Shaping a nanobody against an Arthrobacter cold shock protein

The starting design is a 121-residue nanobody (VHH) that sits against the strands and neighbouring loops of a cold shock CspA family protein from Arthrobacter. All structures and changes in binding here are computed, not measured.

Target: MNSARAKAMVCFWKAEEGWGELILPDGKKCFAHFSVIEQSGGYRSLKAGDLVDVEWTAASQDEYAFVAVSIQPL

Starting design: EVQLLESGGGEVQPGGSLRLSCAASGFTFPILAMSWYRQAPGKQREWVSTISDDGTLYYAESVKGRFTISRDNAKNTLYLQMSSLRAEDTAVYYCAALTQDTATGRRYKYWGQGTLVTVKP

Predicted structure:
């Protein structure tokens, strides 16, 4: 799997559904699922305005062409 | 002592413009990002915009195309230029800064006290 890392901003987060949208530095929109959040203990969740370190790849998810494969909250 | 001091809030007609400022001082660790948030009466605080230390700009969808975030590094001041203002933009606007101790990696987030923006109906 070819992937890249970047800082990204959480654009929105649907806490009840456990997913949201990240904005990559070049403006690409990236799908993010709670299961890829690297966090010990507690809820795996994000909020709009959170800055994250994301590993992402080109993959299809609904209308998204980019998908997060690992998220480190900052 | 870390301080974030917002100013520039006020009352404006729909379609009008305002420029908010946030003077930052007293930081001992590098700033990773500075942000604007807002909170309307009875609502949760919501993220508006962020500028990261590499200069990348981020906007909430509700303000994209209408608001511009910028930072004057020499003055250590964060700005939010707001245009095409709408009644739903009425809120207290808060400045926030995220820092990191480079020796330990530990992160700290600081908040200002807020400046009120009122867009008349």
């Amino acid at each position: 799997m070819n992937s890249a890392r970047a800082k990204a901003m959480v654009c929105f987060w649907k806490a009840e559904e456990g997913w949201g949208e990240l904005i990559l530095p070049d403006g690409k929109k990236c799908f993010a699922h709670f299961s890829v959040i690297e966090q010990s203990g507690g809820y795996r969740s994000l909020k709009a305005g959170d800055l994250v370190d994301v590993e992402w790849t080109a993959a299809s998810q609904d209308e998204y062409a980019f998908v997060a494969v690992s998220i480190q909250p900052l | 002592e870390v301080q974030l001091l917002e100013s520039g809030g006020g009352e404006v007609q729909p379609g009008g413009s305002l420029r908010l400022s946030c003077a930052a001082s007293g930081f001992t660790f590098p700033i990773l990002a500075m942000s604007w948030y807002r909170q309307a009466p009875g609502k949760q605080r919501e993220w508006v915009s962020t500028i990261s230390d590499d200069g990348t700009l981020y906007y909430a969808e509700s303000v994209k195309g209408r608001f511009t975030i910028s930072r004057d590094n020499a003055k250590n001041t964060l700005y939010l230029q707001m245009s095409s203002l709408r009644a739903e933009d009425t809120a207290v606007y808060y400045c926030a800064a995220l820092t990191q101790d480079t020796a330990t990696g530990r992160r700290y987030k600081y908040w200002g006290q807020g400046t009120l923006v009122t867009v008349k109906p």

Numbering is sequential along each chain, not by an antibody scheme. In the binder's framework, W47 rests on target M9, A48 and G49, and E61 forms a salt bridge with target K29. In CDR2, T50 meets target M9, D53 pairs with target K7, T56 touches target P25, and Y58 covers target A8, M9 and I23. From CDR3, L98 and R107 lean on target L74. Each variant makes one swap in the best design so far.

1. Binder D53 in CDR2 forms a salt bridge with target K7. If the D53->N variant were made, would it lose grip? Result: Yes, its predicted grip loosens. No reliable pose emerges, probably because neutral asparagine cannot replace the charge pairing. The starting design stays.

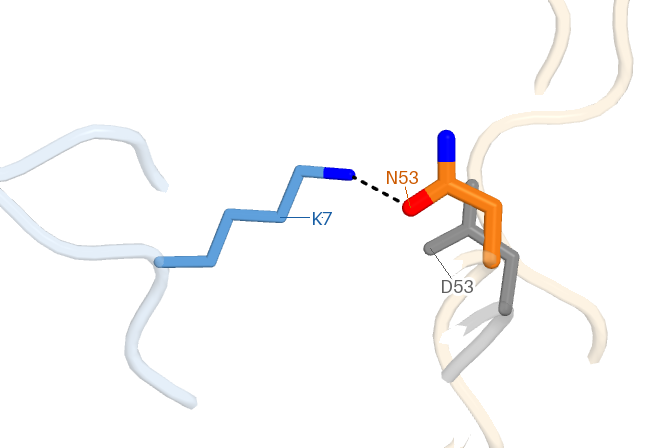
D53->N beside target K7, with the old side chain gray, the new one orange and target residues blue. Each close-up shows one of several predicted models, with close polar atoms joined by dashes; the text follows the consensus of the predictions, so the two can differ.

2. Binder L32 in CDR1 has no steady contact with the target. Can I order L32->E without worrying about losing binding? Result: Yes, binding is predicted to improve. E32 forms a salt bridge with target K7 and lies against target L51, so an idle position apparently gains a useful complementary charge. E32 is carried forward.

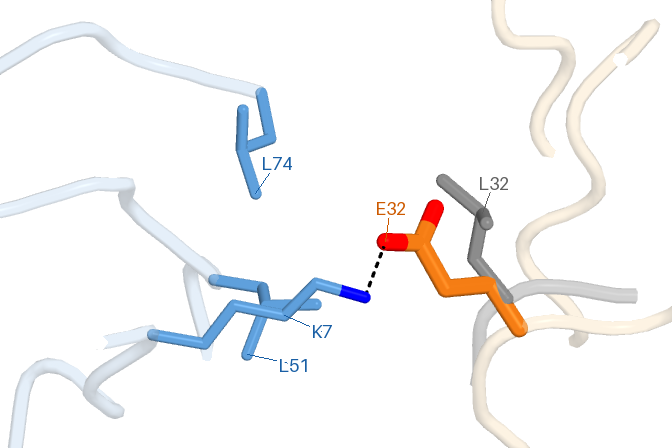
L32->E with target K7, L51 and L74.

3. Consider R107->I in CDR3, where the binder's arginine leans on target L74. Does it raise, lower or preserve binding? Result: It lowers predicted binding sharply, leaving no dependable pose. Isoleucine may seem a natural partner for leucine, but it may lack the reach or polar tip this position needs.

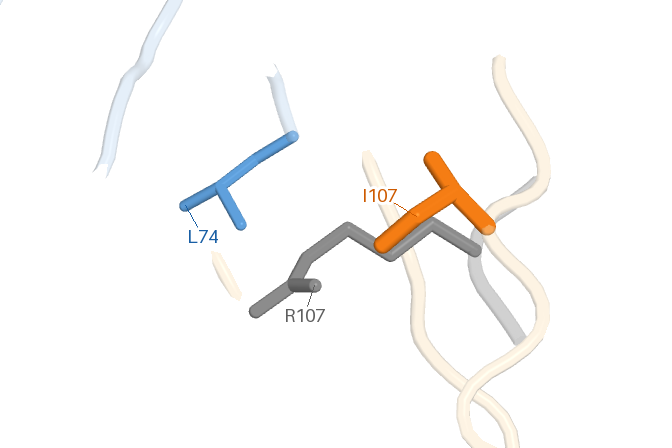
R107->I beside target L74.

4. Binder Y58 in CDR2 lies against target M9 and I23. Put plainly, does Y58->L help or harm? Result: It harms predicted binding badly, and the binder's placement becomes uncertain. Leucine probably cannot cover this nonpolar patch as a broad, flat ring does.

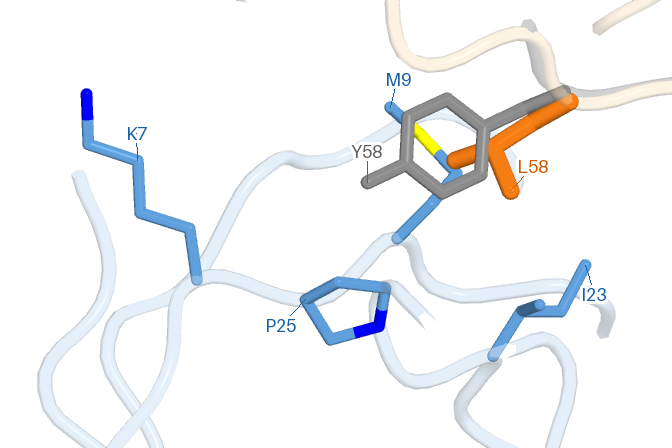
Y58->L laid onto the earlier design's pose, with target K7, M9, I23 and P25.

5. Is binding impaired by Y58->W, which replaces the same tyrosine over target M9 and I23? Result: Not at all; predicted binding is greatly enhanced. W58 spreads across target A8, M9, I23, P25 and L51 and hydrogen bonds to the I23 backbone. The larger ring likely buries more surface while its NH supplies a well-placed donor. W58 joins E32 in the best design so far.

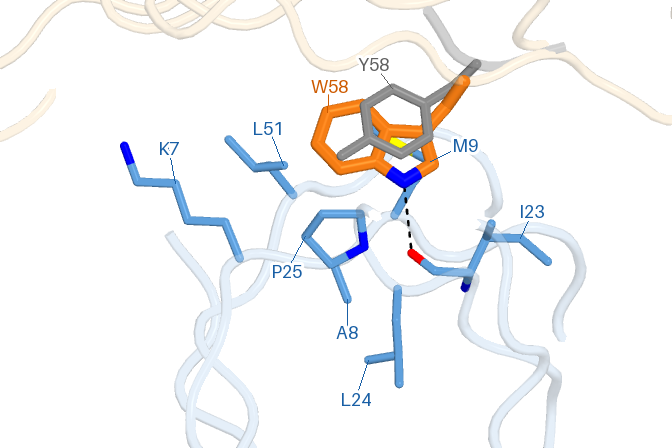
Y58->W among target A8, M9, I23, P25 and L51.

6. Binder W58 now covers that patch and bonds to the backbone of target I23. How would you characterise the impact of W58->D on the bound state? Result: The modelled bound state is strongly destabilised, with no clear pose. Aspartate removes the ring and would presumably put a charge against nonpolar side chains.

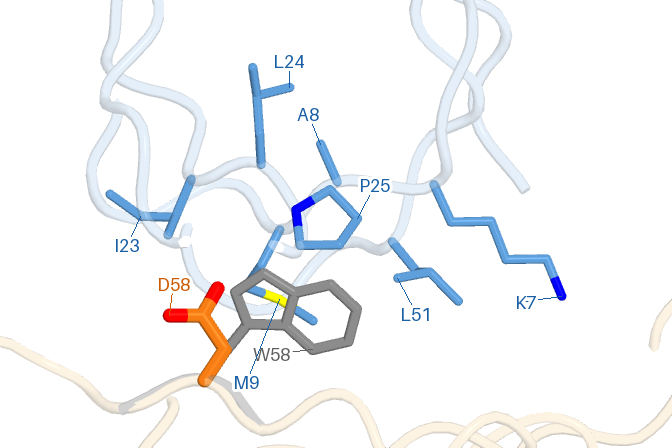
W58->D laid onto the earlier design's pose, near target M9, I23 and P25.

7. Binder A33 in CDR1 only grazes target L51. Would an A33->R variant lose grip? Result: Yes, its predicted grip loosens greatly, and it cannot be placed with confidence. A long, charged side chain may find neither room nor a partner beside that leucine.

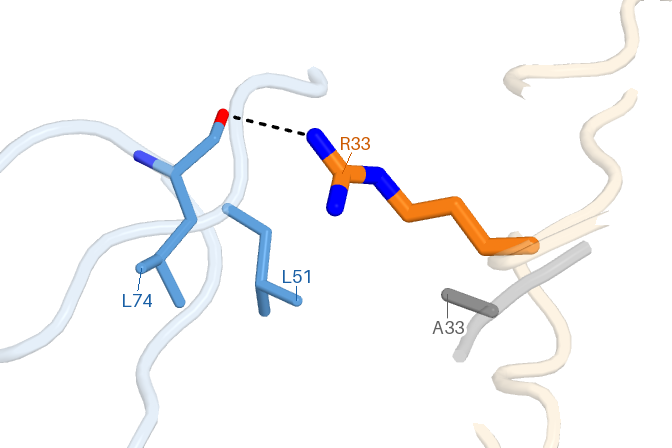
A33->R with target L51 and L74.

8. Can I order W58->F without worry, given that the binder's tryptophan spans target A8, M9, I23, P25 and L51? Result: No, binding is expected to drop steeply. F58 reaches only target M9 and I23, and the backbone hydrogen bond is gone. An aromatic ring alone seems insufficient, though this swap cannot separate the value of tryptophan's size from that of its NH.

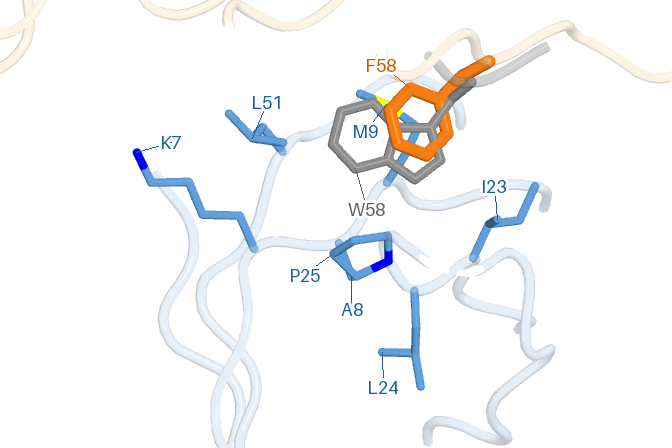
W58->F among target A8, M9, I23, P25 and L51.

9. Consider W58->E, again replacing the binder's ring on the patch around target M9 and I23. Does it raise, lower or preserve binding? Result: It lowers computed binding by a wide margin, and no trustworthy pose remains. Glutamate is longer than aspartate, but its charge probably suits this surface just as poorly.

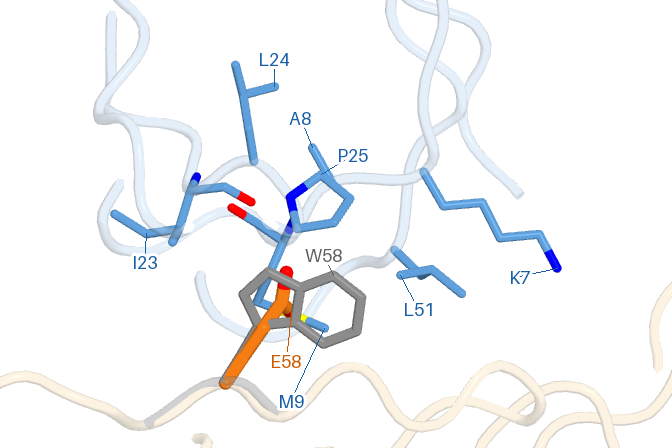
W58->E laid onto the earlier design's pose, near target M9, I23 and P25.

10. Binder T56 in CDR2 rests on target P25. Does T56->D help or harm? Result: It does considerable harm to predicted binding. D56 still touches target P25, but binder E32 no longer nestles against target K7. A carboxylate may be a poor neighbour for the proline ring and may shift the fit elsewhere.

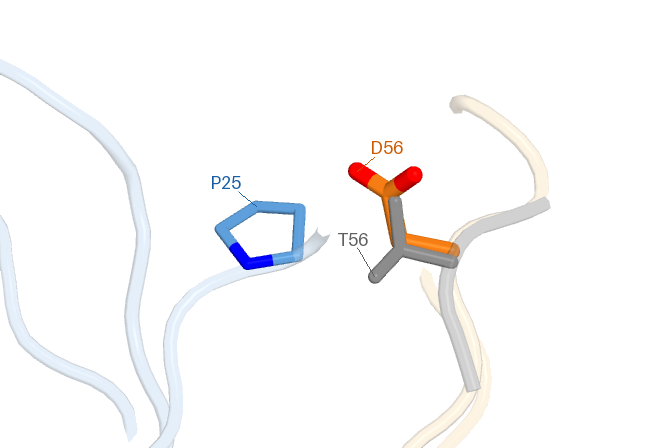
T56->D beside target P25.

11. Binder T50 in CDR2 touches target M9. Is binding impaired by T50->V? Result: Yes, predicted binding is severely impaired. V50 still meets target M9, so the contacts do not explain the loss. Valine has nearly the same shape as threonine, which hints that the hydroxyl matters.

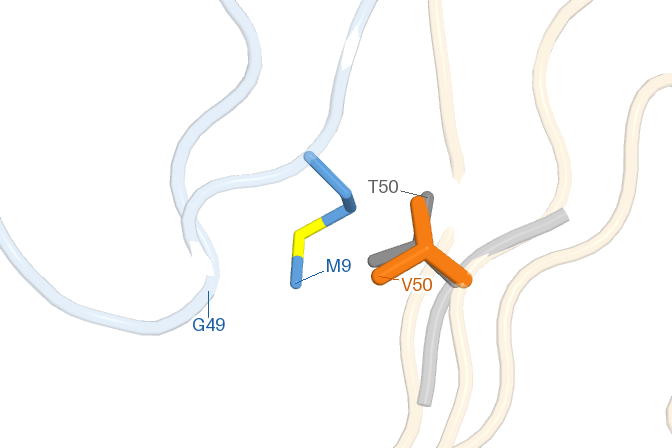
T50->V with target M9 and G49.

12. How does T50->Y, replacing the same binder threonine against target M9, affect the bound state? Result: The modelled complex is heavily destabilised and has no convincing pose. Tyrosine offers a hydroxyl too, but on a ring that is probably too bulky for this spot.

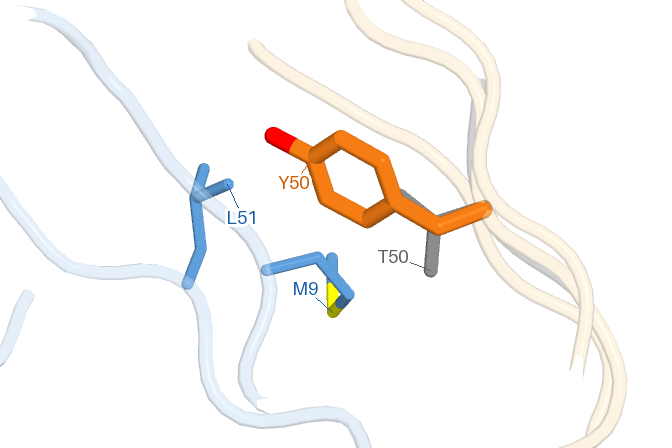
T50->Y laid onto the earlier design's pose, with target M9 and L51.

13. Binder A33 lightly brushes target L51. If the A33->P variant were made, would it lose grip? Result: Yes, a far looser grip is predicted, with the pose in doubt. Proline is compact, but it restricts the backbone and removes an NH, which could distort CDR1 next to binder E32.

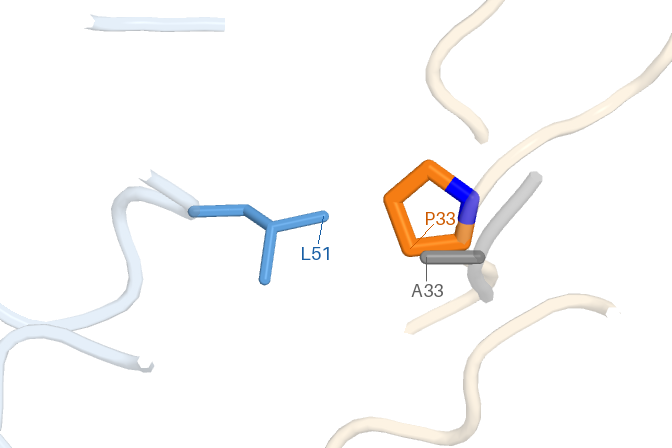
A33->P beside target L51.

14. Binder E32 lies along target K7 and forms a salt bridge with it. Can I order E32->D without risking binding? Result: No, predicted binding falls a long way. D32 makes no lasting contact with the target. The charge is unchanged, so the shorter side chain likely fails to reach the lysine.

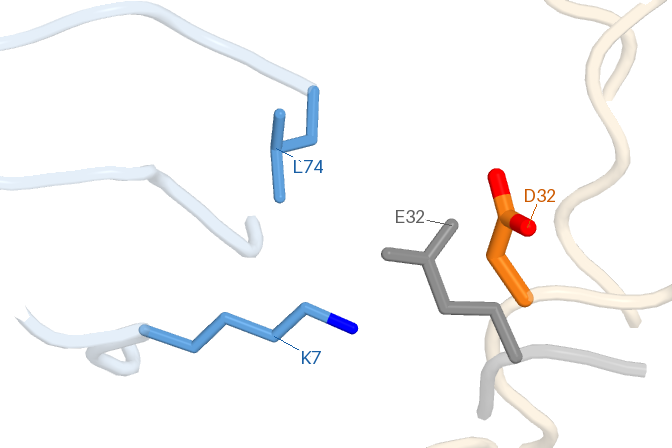
E32->D with target K7 and L74.

15. Consider R107->M, at the binder's CDR3 contact with target L74. Does it raise, lower or preserve binding? Result: It lowers predicted binding greatly. M107 keeps that contact, but binder E32 loses its close packing against target K7. Since isoleucine also fares poorly, arginine's length or charged tip may help hold the wider arrangement.

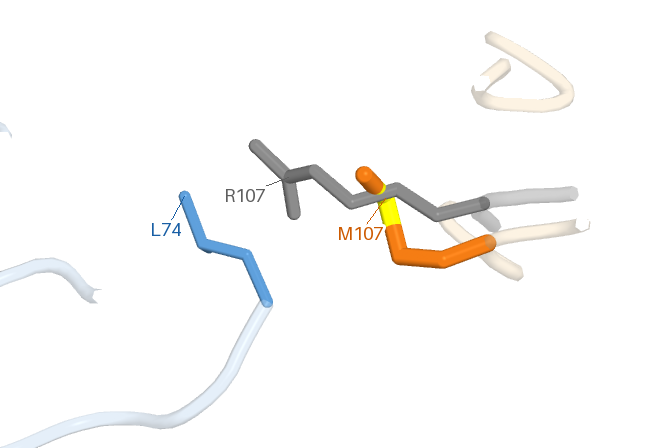
R107->M beside target L74.

16. In the best design so far, binder L98 in CDR3 just skims target L51. Plainly, does L98->W help or harm? Result: It harms modelled binding severely, and no settled pose is found. A light contact need not mean spare room, and tryptophan probably crowds the interface.

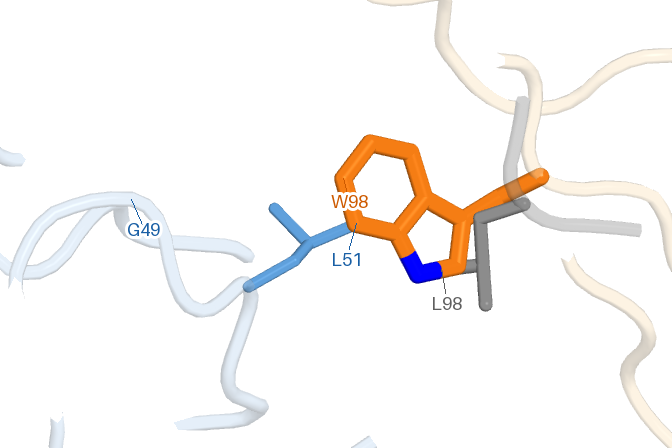
L98->W with target G49 and L51.

17. Binder S52 in CDR2 makes no consistent contact with the target. Is binding impaired by S52->L? Result: No, predicted binding is enhanced. L52 settles against target K7 and L51, probably filling space between the lysine's hydrocarbon stem and the leucine. It is carried forward with E32 and W58.

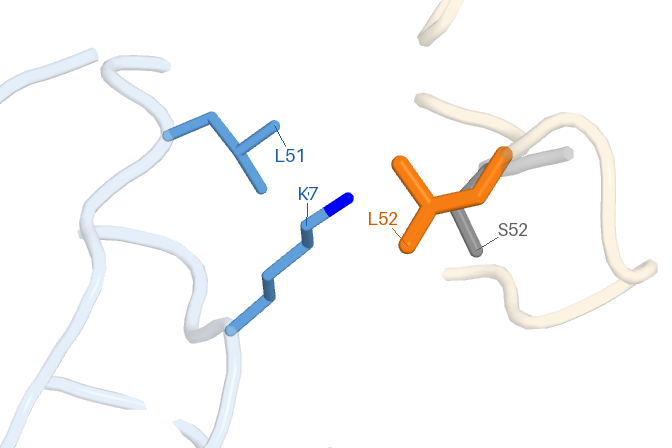
S52->L with target K7 and L51.

18. Binder K109 in CDR3 has only a glancing contact with target L74. How would you characterise the impact of K109->R? Result: The predicted stability of the bound state is essentially unaltered. R109 hydrogen bonds to the backbone of target L74, but such a bond may simply replace one to water. K109 stays.

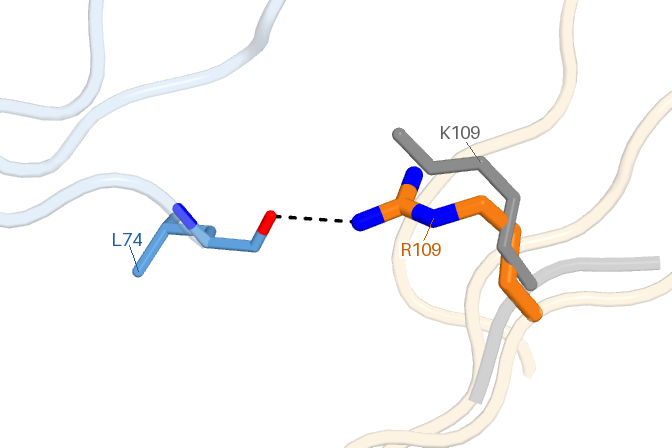
K109->R beside target L74.

19. Binder Y108 in CDR3 has no stable contact with the target. Would a Y108->R variant lose grip? Result: No, its predicted grip stays about the same. R108 does not engage the target either, which likely explains the tolerance. Binder L52 loses its packing against target K7, at no evident cost. Y108 stays.

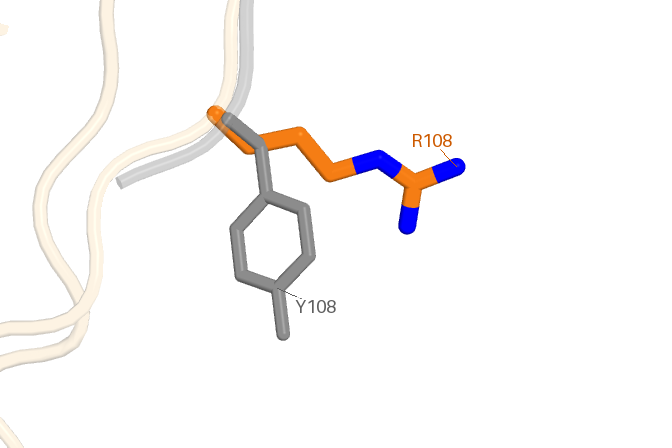
Y108->R, with no target residue close enough to be drawn.

The best design overall combines L32->E, S52->L and Y58->W. Its modelled interface is confident, and it is predicted to bind far better than the starting design.

Final design: EVQLLESGGGEVQPGGSLRLSCAASGFTFPIEAMSWYRQAPGKQREWVSTILDDGTLWYAESVKGRFTISRDNAKNTLYLQMSSLRAEDTAVYYCAALTQDTATGRRYKYWGQGTLVTVKP

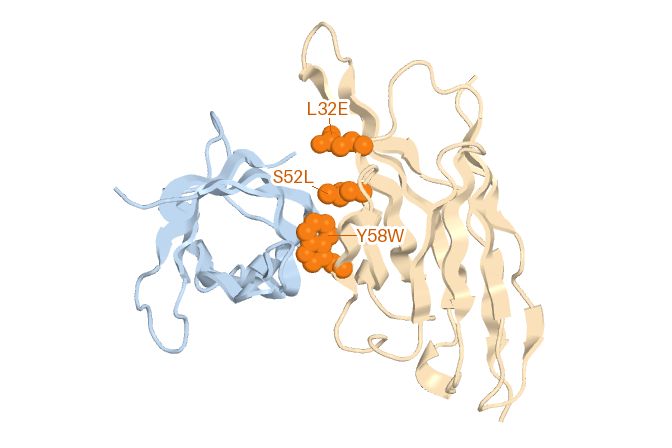
The whole final complex, with the target pale blue, the binder pale orange and the side chains that differ from the start as orange spheres.

What does this target want from a binder? Above all, the predictions favour tryptophan at binder position 58, covering target K7, A8, M9, I23, P25 and L51 and hydrogen bonding to the I23 backbone. They also favour engaging target K7 in two ways: a glutamate at binder position 32, long enough to reach its charge, and a leucine at 52 that lies against both it and target L51. The aspartate at binder position 53 is preferred to asparagine.

Around this core, the predictions favour keeping the binder's small threonines, T50 on target M9 and T56 on target P25, along with L98 and R107 on target L74. That arginine is preferred to both nonpolar replacements tried, although it ends up near the like charge of target K7. In the framework, binder W47 covers target M9, A48 and G49, and binder Y37 hydrogen bonds to the G49 backbone, though no swap tests either.

The predictions disfavour smaller side chains at binder position 58, acids at 56 or 58, added bulk at 33, 50 or 98, and proline at 33. Even swaps that look conservative, such as E32->D and T50->V, carry a large predicted cost.